Engineer: The site on this WYL domain-containing protein from Paenibacillaceae is mostly β-strand, with greasy side chains lying among arginines. How does a nanobody cover the hydrophobic part while accommodating the charges?

The target is: MQKYIGKDVQLIYVDRKGNVSIRNVRVLVTGDQRFLAYCYEAKAVRTFNRSGVVDIELVSSKPLHGSALSSYSNSV

The starting nanobody is: QVQLVESGGGLVRTGGSLRLSCAASGSINSSYLTKWYRQAPGLQREWIATIYDGDVLLYASSVEGRFTGSRENEETVYLYLNNLEPEDTAVYYCEVLHPLTMESYWGQGTQVTVSS

This is the structural model for those sequences.
């Protein structure tokens, strides 16, 4: 996780209820059990459980405008 | 123009408490993350806590349960250091980081010294 700090990534994420989702985030801070990331869909910083990350893929460097975010939505 | 100043460091005995403050001027507000770090002599700088919008708090395992962050207002964040031990002796730094723009600013640090 620490190598992703400051990077835009796509997560396959499982929440506590077992729901799987795809999350586009910028990793900001990594702790032992959890990390903070700016969630582009929520337009807010959120806490994620490291145990909920099924997959994580680095996204190409692109401008942080809405158009760059829309190009990421096609990777599901 | 942003200026960032840590304060509240000092000399305390083992088991003592301190309150550090991180005070920002200029355009810094609760939209920025406030991250706390420390650097002991001869060691690498260590992340220890992050405060966002007063609600979202994350701690390193080395300080969890002993250190508590809180936001006082748009410009000032506190870090409460409790049950201090000699191993907590370090220079403590704050960084503010905007999560969208990645703008980042650092203070100059405040010394914390814990005696036995």
């Amino acid at each position: 996780m620490q190598k992703y700090i400051g990077k835009d990534v796509q997560l396959i994420y499982v929440d506590r209820k077992g729901n799987v989702s795809i999350r586009n985030v910028r990793v900001l801070v990594t702790g032992d059990q959890r990390f903070l990331a700016y969630c582009y869909e929520a337009k807010a910083v959120r806490t994620f459980n490291r145990s909920g990350v099924v997959d994580i893929e680095l996204v190409s460097s692109k401008p942080l405008h809405g158009s760059a975010l829309s190009s990421y939505s096609n990777s599901v | 123009q942003v200026q960032l100043v840590e304060s509240g460091g000092g000399l305390v005995r083992t088991g003592g408490s301190l309150r550090l403050s991180c005070a920002a001027s200029g355009s810094i507000n609760s939209s920025y993350l406030t991250k706390w770090y420390r650097q002991a002599p001869g060691l690498q700088r260590e992340w220890i806590a992050t405060i966002y919008d007063g609600d979202v708090l994350l701690y390193a395992s080395s300080v969890e349960g002993r250190f508590t962050g809180s936001r006082e207002n748009e410009e000032t964040v506190y870090l409460y250091l409790n049950n201090l031990e000699p191993e907590d002796t370090a220079v403590y730094y704050c960084e503010v980081l905007h999560p969208l723009t990645m703008e980042s600013y650092w203070g100059q640090g405040t010394q914390v010294t814990v005696s036995s």

Analyst: Every structure and outcome here is calculated, not measured. Numbering is sequential along each chain, with no antibody scheme. Initially, the binder's CDR2 lies over target Val29, Leu36 and Val45, and its CDR3 over Arg26, Leu28 and Tyr38.

Engineer: What does L33V+Y52F+V56I do?

Analyst: It is predicted to destabilize the complex greatly. Binder Leu33, Tyr52 and Val56 originally touch target Leu28, Val45 and Leu36, respectively. The variant has no reliable pose, so the cause is unclear.

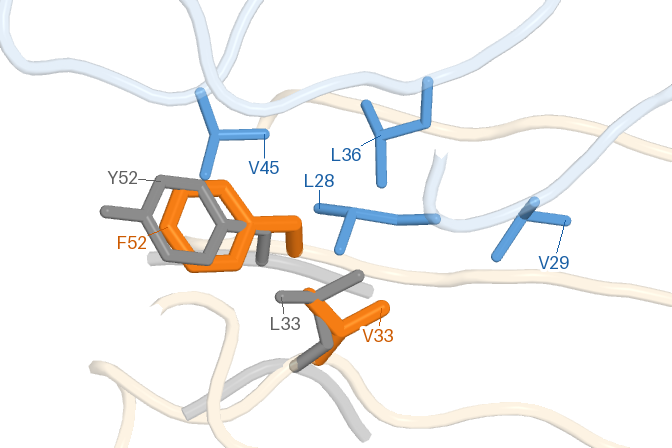
L33V and Y52F near target Leu28, Val29, Leu36 and Val45, with old side chains gray, new ones orange and target residues blue. Only one of the repeated predictions is pictured each time, with dashes for its possible hydrogen bonds; the discussion ignores those that don't recur across predictions.

Engineer: And L57S+L97F+L100W?

Analyst: Predicted affinity decreases. Binder Leu57 and Leu97 only graze the target, while Leu100 rests on target Tyr38 and hydrogen-bonds through its backbone to Arg26. Tryptophan may be too bulky there, but the variant's placement is uncertain.

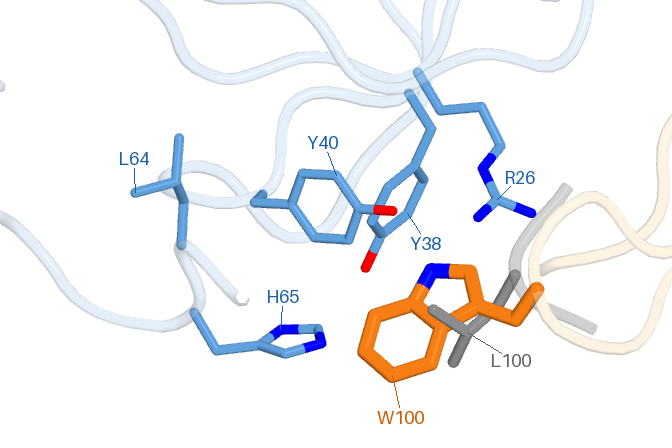
L100W near target Arg26, Tyr38 and Tyr40.

Engineer: What about I28V+G54P, in CDR1 and CDR2?

Analyst: The modelled interaction gets stronger, making this the current lead. Neither position touches the target consistently, before or after, so contacts don't explain it. Proline might stiffen CDR2, but neither swap is isolated.

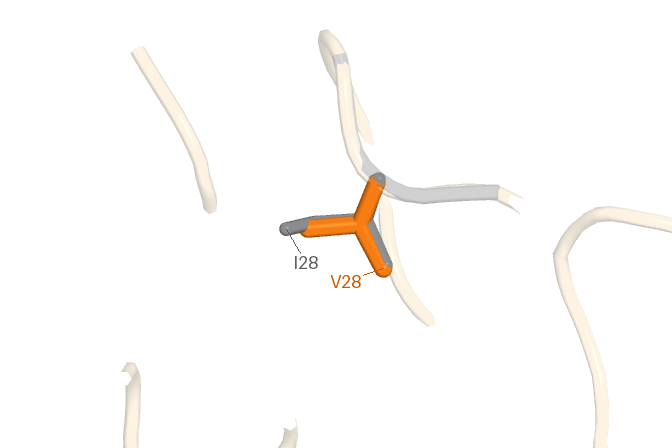
I28V, with no target residue close enough to draw.

Engineer: Building on that, L33I+P99F?

Analyst: The pair is predicted to be tolerated, with no clear gain, so the lead stays. Binder Ile33 still meets target Leu28. Phe99, like the proline, covers target Leu28, Tyr38 and Val45 and makes a backbone hydrogen bond to Arg26. Binder Lys35 trades packing on target Val29 for a hydrogen bond to Leu28's backbone.

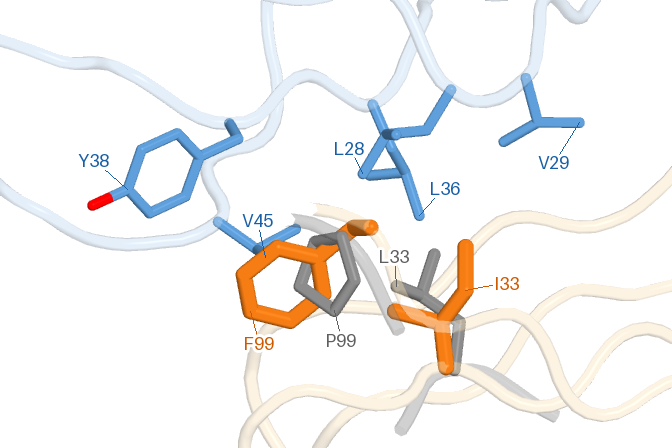
P99F and L33I near target Leu28, Tyr38 and Val45.

Engineer: What happens with L33I+T50V+P99F?

Analyst: This is predicted to bind more tightly, and all three swaps carry forward. Only T50V separates it from the previous step. Valine replaces threonine's hydroxyl with a methyl, which probably suits its nonpolar neighbours, target Val29 and Leu36. Binder Ile33 also reaches Leu36, and Lys35 gains the bond to Leu28 without leaving Val29.

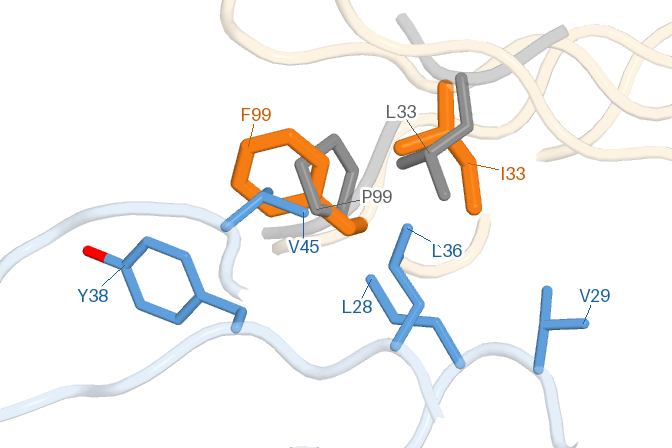
P99F and L33I beside target Leu28, Val29, Leu36, Tyr38 and Val45.

Engineer: How does Y52W+L57E+L58I fare in CDR2?

Analyst: It is predicted to bind more weakly than the current lead. Binder Trp52 still touches target Val45, Glu57 gains a backbone hydrogen bond to Arg34, and Ile58 adds Leu36 to Arg34 and Phe35. These added contacts don't account for the decline.

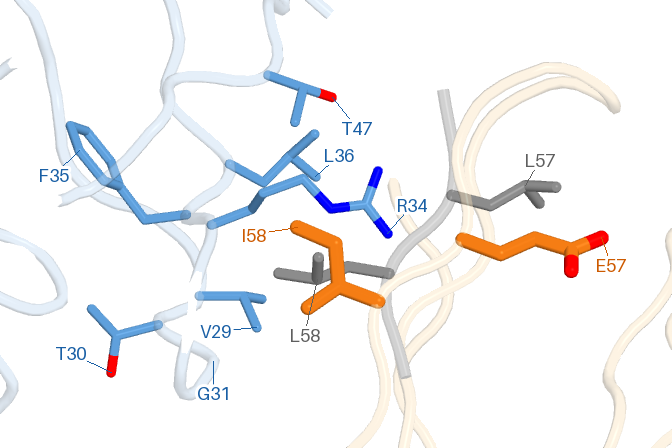
L58I and L57E near target Arg34, Phe35, Leu36 and Thr47.

Engineer: And Y52H+L58H+L100F?

Analyst: Predicted affinity decreases sharply, and no dependable pose emerges. The histidines put polar rings where binder Tyr52 meets target Val45 and Leu58 meets Arg34 and Phe35. That may be costly, though so may the larger Phe100 beside target Tyr38.

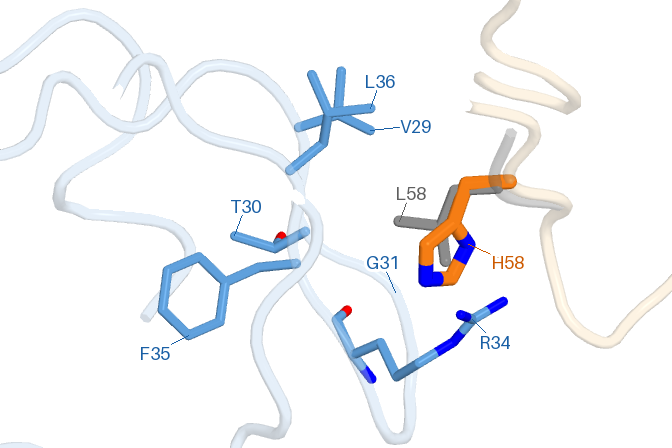
L58H, laid onto the earlier design's pose, near target Arg34, Phe35 and Leu36.

Engineer: What comes of Y52L+F99A+L100Y?

Analyst: The combination is predicted to be severely damaging. Alanine removes the ring covering target Leu28, Tyr38 and Val45, plausibly leaving a gap. However, binder Tyr52 and Leu100 change too, and the model cannot place the variant with confidence.

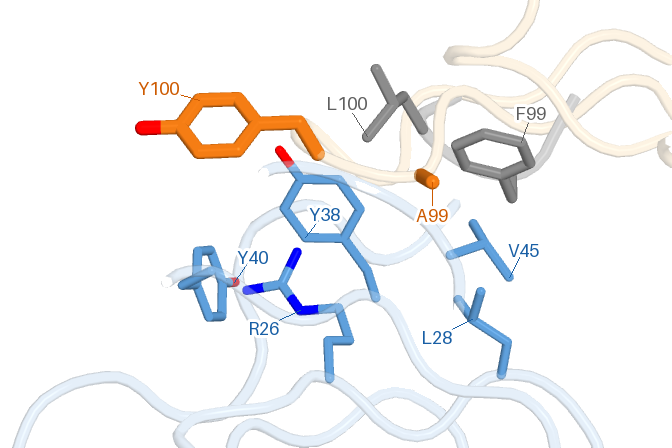
F99A and L100Y near target Arg26, Leu28, Tyr38 and Val45.

Engineer: Within CDR3, F99Y+L100V+T101I?

Analyst: The modelled interaction gets weaker. Binder Tyr99 keeps phenylalanine's contacts, and position 101 still only brushes target Arg26. Val100 retains the backbone bond to Arg26 but loses Tyr38, perhaps because it is shorter. Binder Val56 also leaves target Leu36.

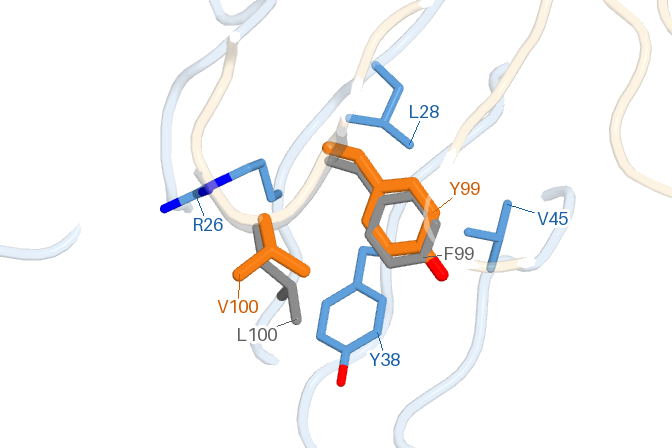
F99Y and L100V near target Arg26, Leu28, Tyr38 and Val45.

Engineer: How about Y52D+F99Y?

Analyst: That is predicted to destabilize the complex. Binder Tyr99 again keeps its partners, but Asp52 hardly reaches target Val45, and Ile33 loses Leu36. A short, charged side chain seems poor cover for valine, though the added hydroxyl at 99 could contribute.

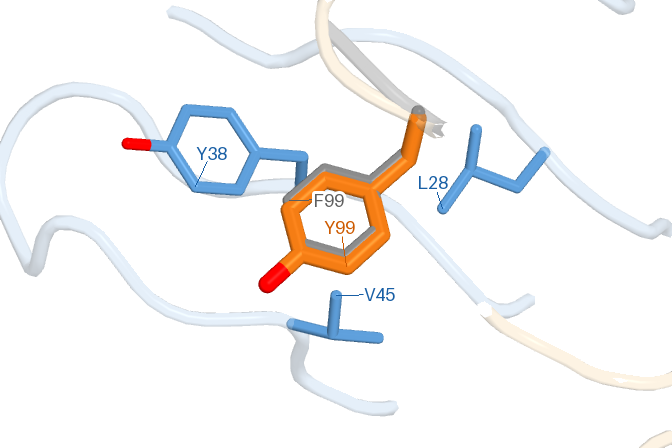
F99Y near target Leu28, Tyr38 and Val45.

Engineer: And L57K alone?

Analyst: Predicted affinity increases, and this becomes the current lead. Binder Leu57 skims target Arg34 and Thr47, lysine skims only Thr47, and Ile33 loses Leu36, so contacts offer no explanation. Possibly lysine suits a position facing mostly water.

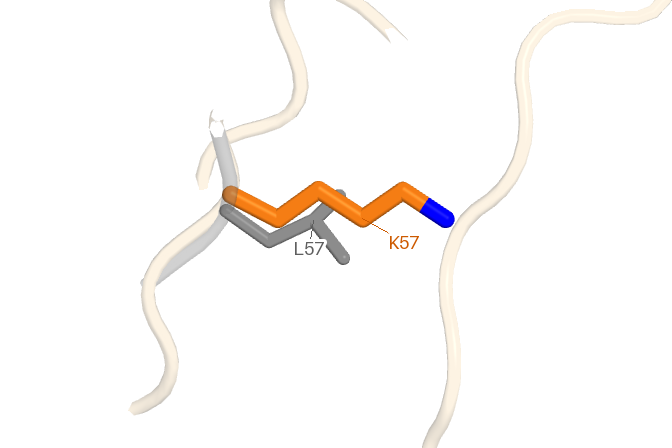
L57K, with no target residue near enough to show.

Engineer: What does Y52V+M102S do?

Analyst: It is predicted to bind far more weakly. Binder Val52 touches target Leu36 and Val45, while Val56 loses Val45. Ser102 hydrogen-bonds to target Arg26, where methionine packs in the lead. That bond apparently cannot offset shrinking two side chains.

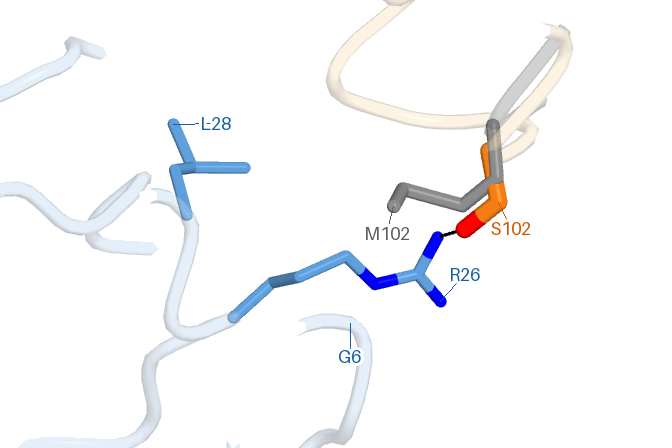
M102S near target Gly6, Arg26 and Leu28.

Engineer: And V50L+Y52V+V56T?

Analyst: The modelled interaction gets much weaker, with no trustworthy pose. In the lead, these binder positions together cover target Val29, Leu36 and Val45. Crowding at 50, a lost ring at 52 or new polarity at 56 could each disturb that fit.

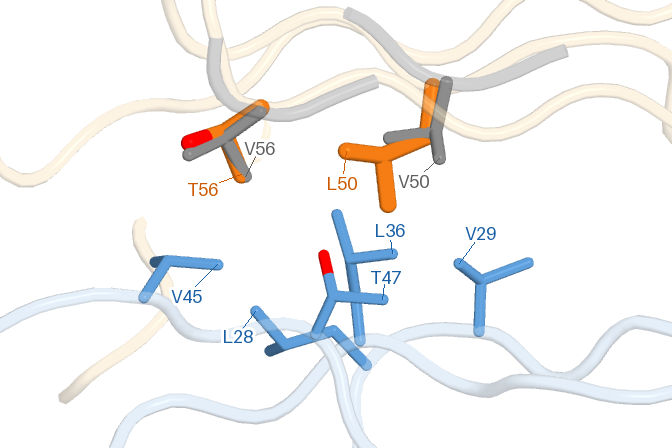
V56T and V50L near target Val29, Leu36 and Val45.

Engineer: What about S31N+V50T?

Analyst: This is predicted to be damaging. Binder position 31 makes no lasting contact either way. Thr50 still meets target Val29 and Leu36, but returns a hydroxyl to that greasy patch, the likelier cause. Binder Lys35 loses Val29, while Leu58 gains Leu36.

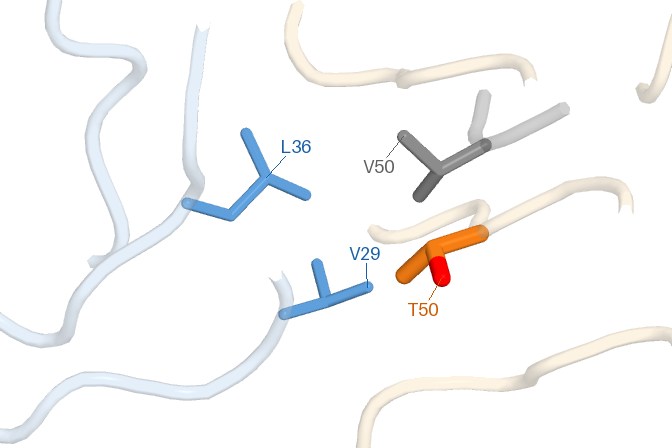
V50T near target Val29 and Leu36.

Engineer: How does Y52V+M102E turn out?

Analyst: Predicted affinity decreases steeply. Glutamate could in principle pair with target Arg26, but there is no credible pose to show it. Binder Met102's packing on Arg26 and Tyr52's on Val45 are both at stake, so the blame cannot be divided.

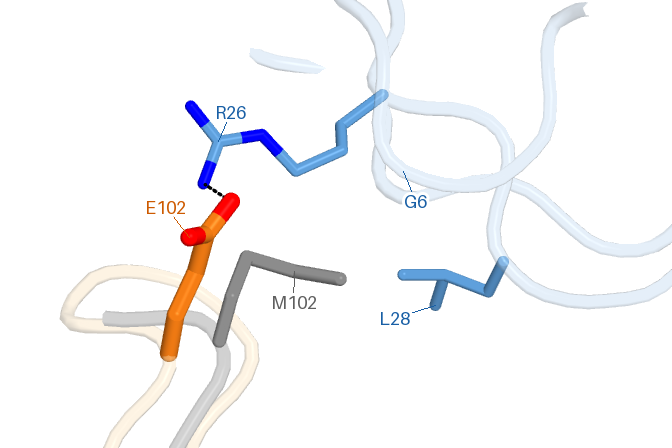
M102E near target Gly6, Arg26 and Leu28.

Engineer: And L58N+L97I?

Analyst: It is predicted to destabilize the complex severely, leaving the pose unresolved. Binder Leu97 scarcely meets target Leu28, whereas Leu58 lies against Arg34 and Phe35. That makes polar asparagine the likelier culprit, although isoleucine could disturb CDR3.

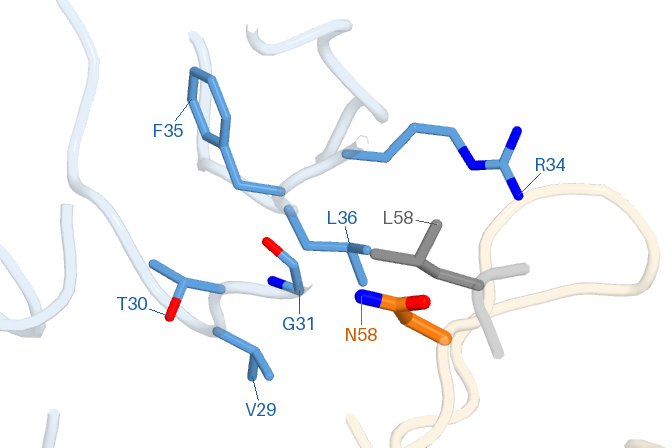
L58N near target Arg34, Phe35 and Leu36.

Engineer: What does P54D do by itself?

Analyst: It is predicted to be tolerated, with essentially no change, and the lead stays. Neither residue holds a contact with the target. Proline's rigidity therefore seems unnecessary at this binder position.

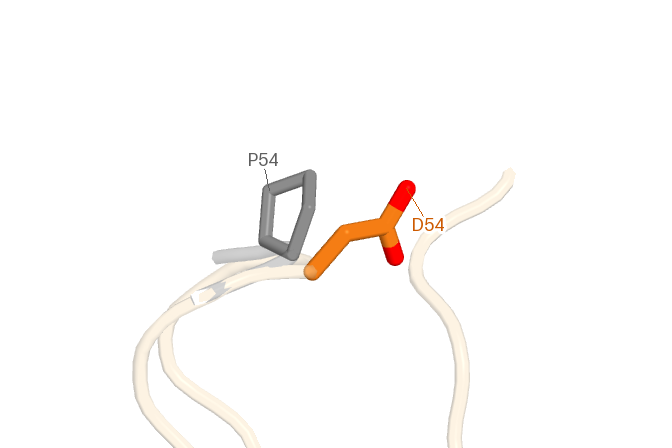
P54D, with no target residue within drawing range.

Engineer: And N29D+V50T?

Analyst: The pair is predicted to bind more weakly. Binder position 29 has no stable contact before or after. Thr50 keeps target Val29 and Leu36, and again binder Lys35 loses Val29 while Leu58 gains Leu36. The repeat with a different partner swap points toward threonine.

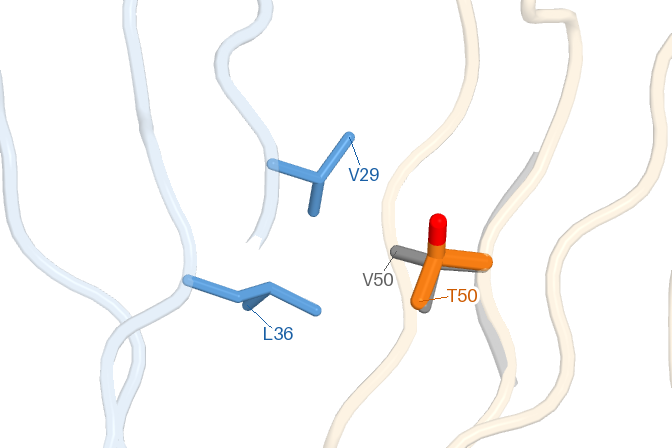
V50T beside target Val29 and Leu36.

Engineer: Which design comes out best overall?

Analyst: The current lead, carrying I28V+L33I+T50V+G54P+L57K+P99F. It is predicted to bind far more tightly than the start, with moderate confidence in the modelled interface.

Its sequence is: QVQLVESGGGLVRTGGSLRLSCAASGSVNSSYITKWYRQAPGLQREWIAVIYDPDVKLYASSVEGRFTGSRENEETVYLYLNNLEPEDTAVYYCEVLHFLTMESYWGQGTQVTVSS

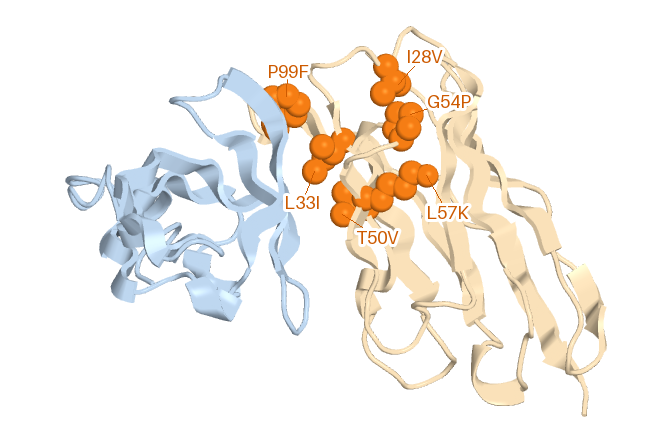
The whole final complex, target pale blue and binder pale orange, with side chains that differ from the start as orange spheres.

Engineer: So what does this target want from a binder?

Analyst: The predictions favor nonpolar cover for target Leu28, Val29, Leu36 and Val45. Valine over threonine at binder position 50 is the best-supported choice, flanked by Ile33, Trp47 and Val56. Binder Lys35 hydrogen-bonds to target Leu28's backbone, and Ser61 to Asp32. In CDR3, phenylalanine or proline at 99 spans target Leu28, Tyr38 and Val45, while the backbone at 99 and 100 bonds to Arg26. At the edge, lysine is preferred to leucine at 57, and 54 accepts proline or aspartate.

They also favor keeping binder Tyr52's ring on target Val45, and the hydrophobic Leu58, Leu100 and Met102. Every variant replacing one of these fares worse, though always with other swaps present. Avoid shrinking the side chains that cover the hydrophobic patch, making them polar, or trading their packing for a lone hydrogen bond.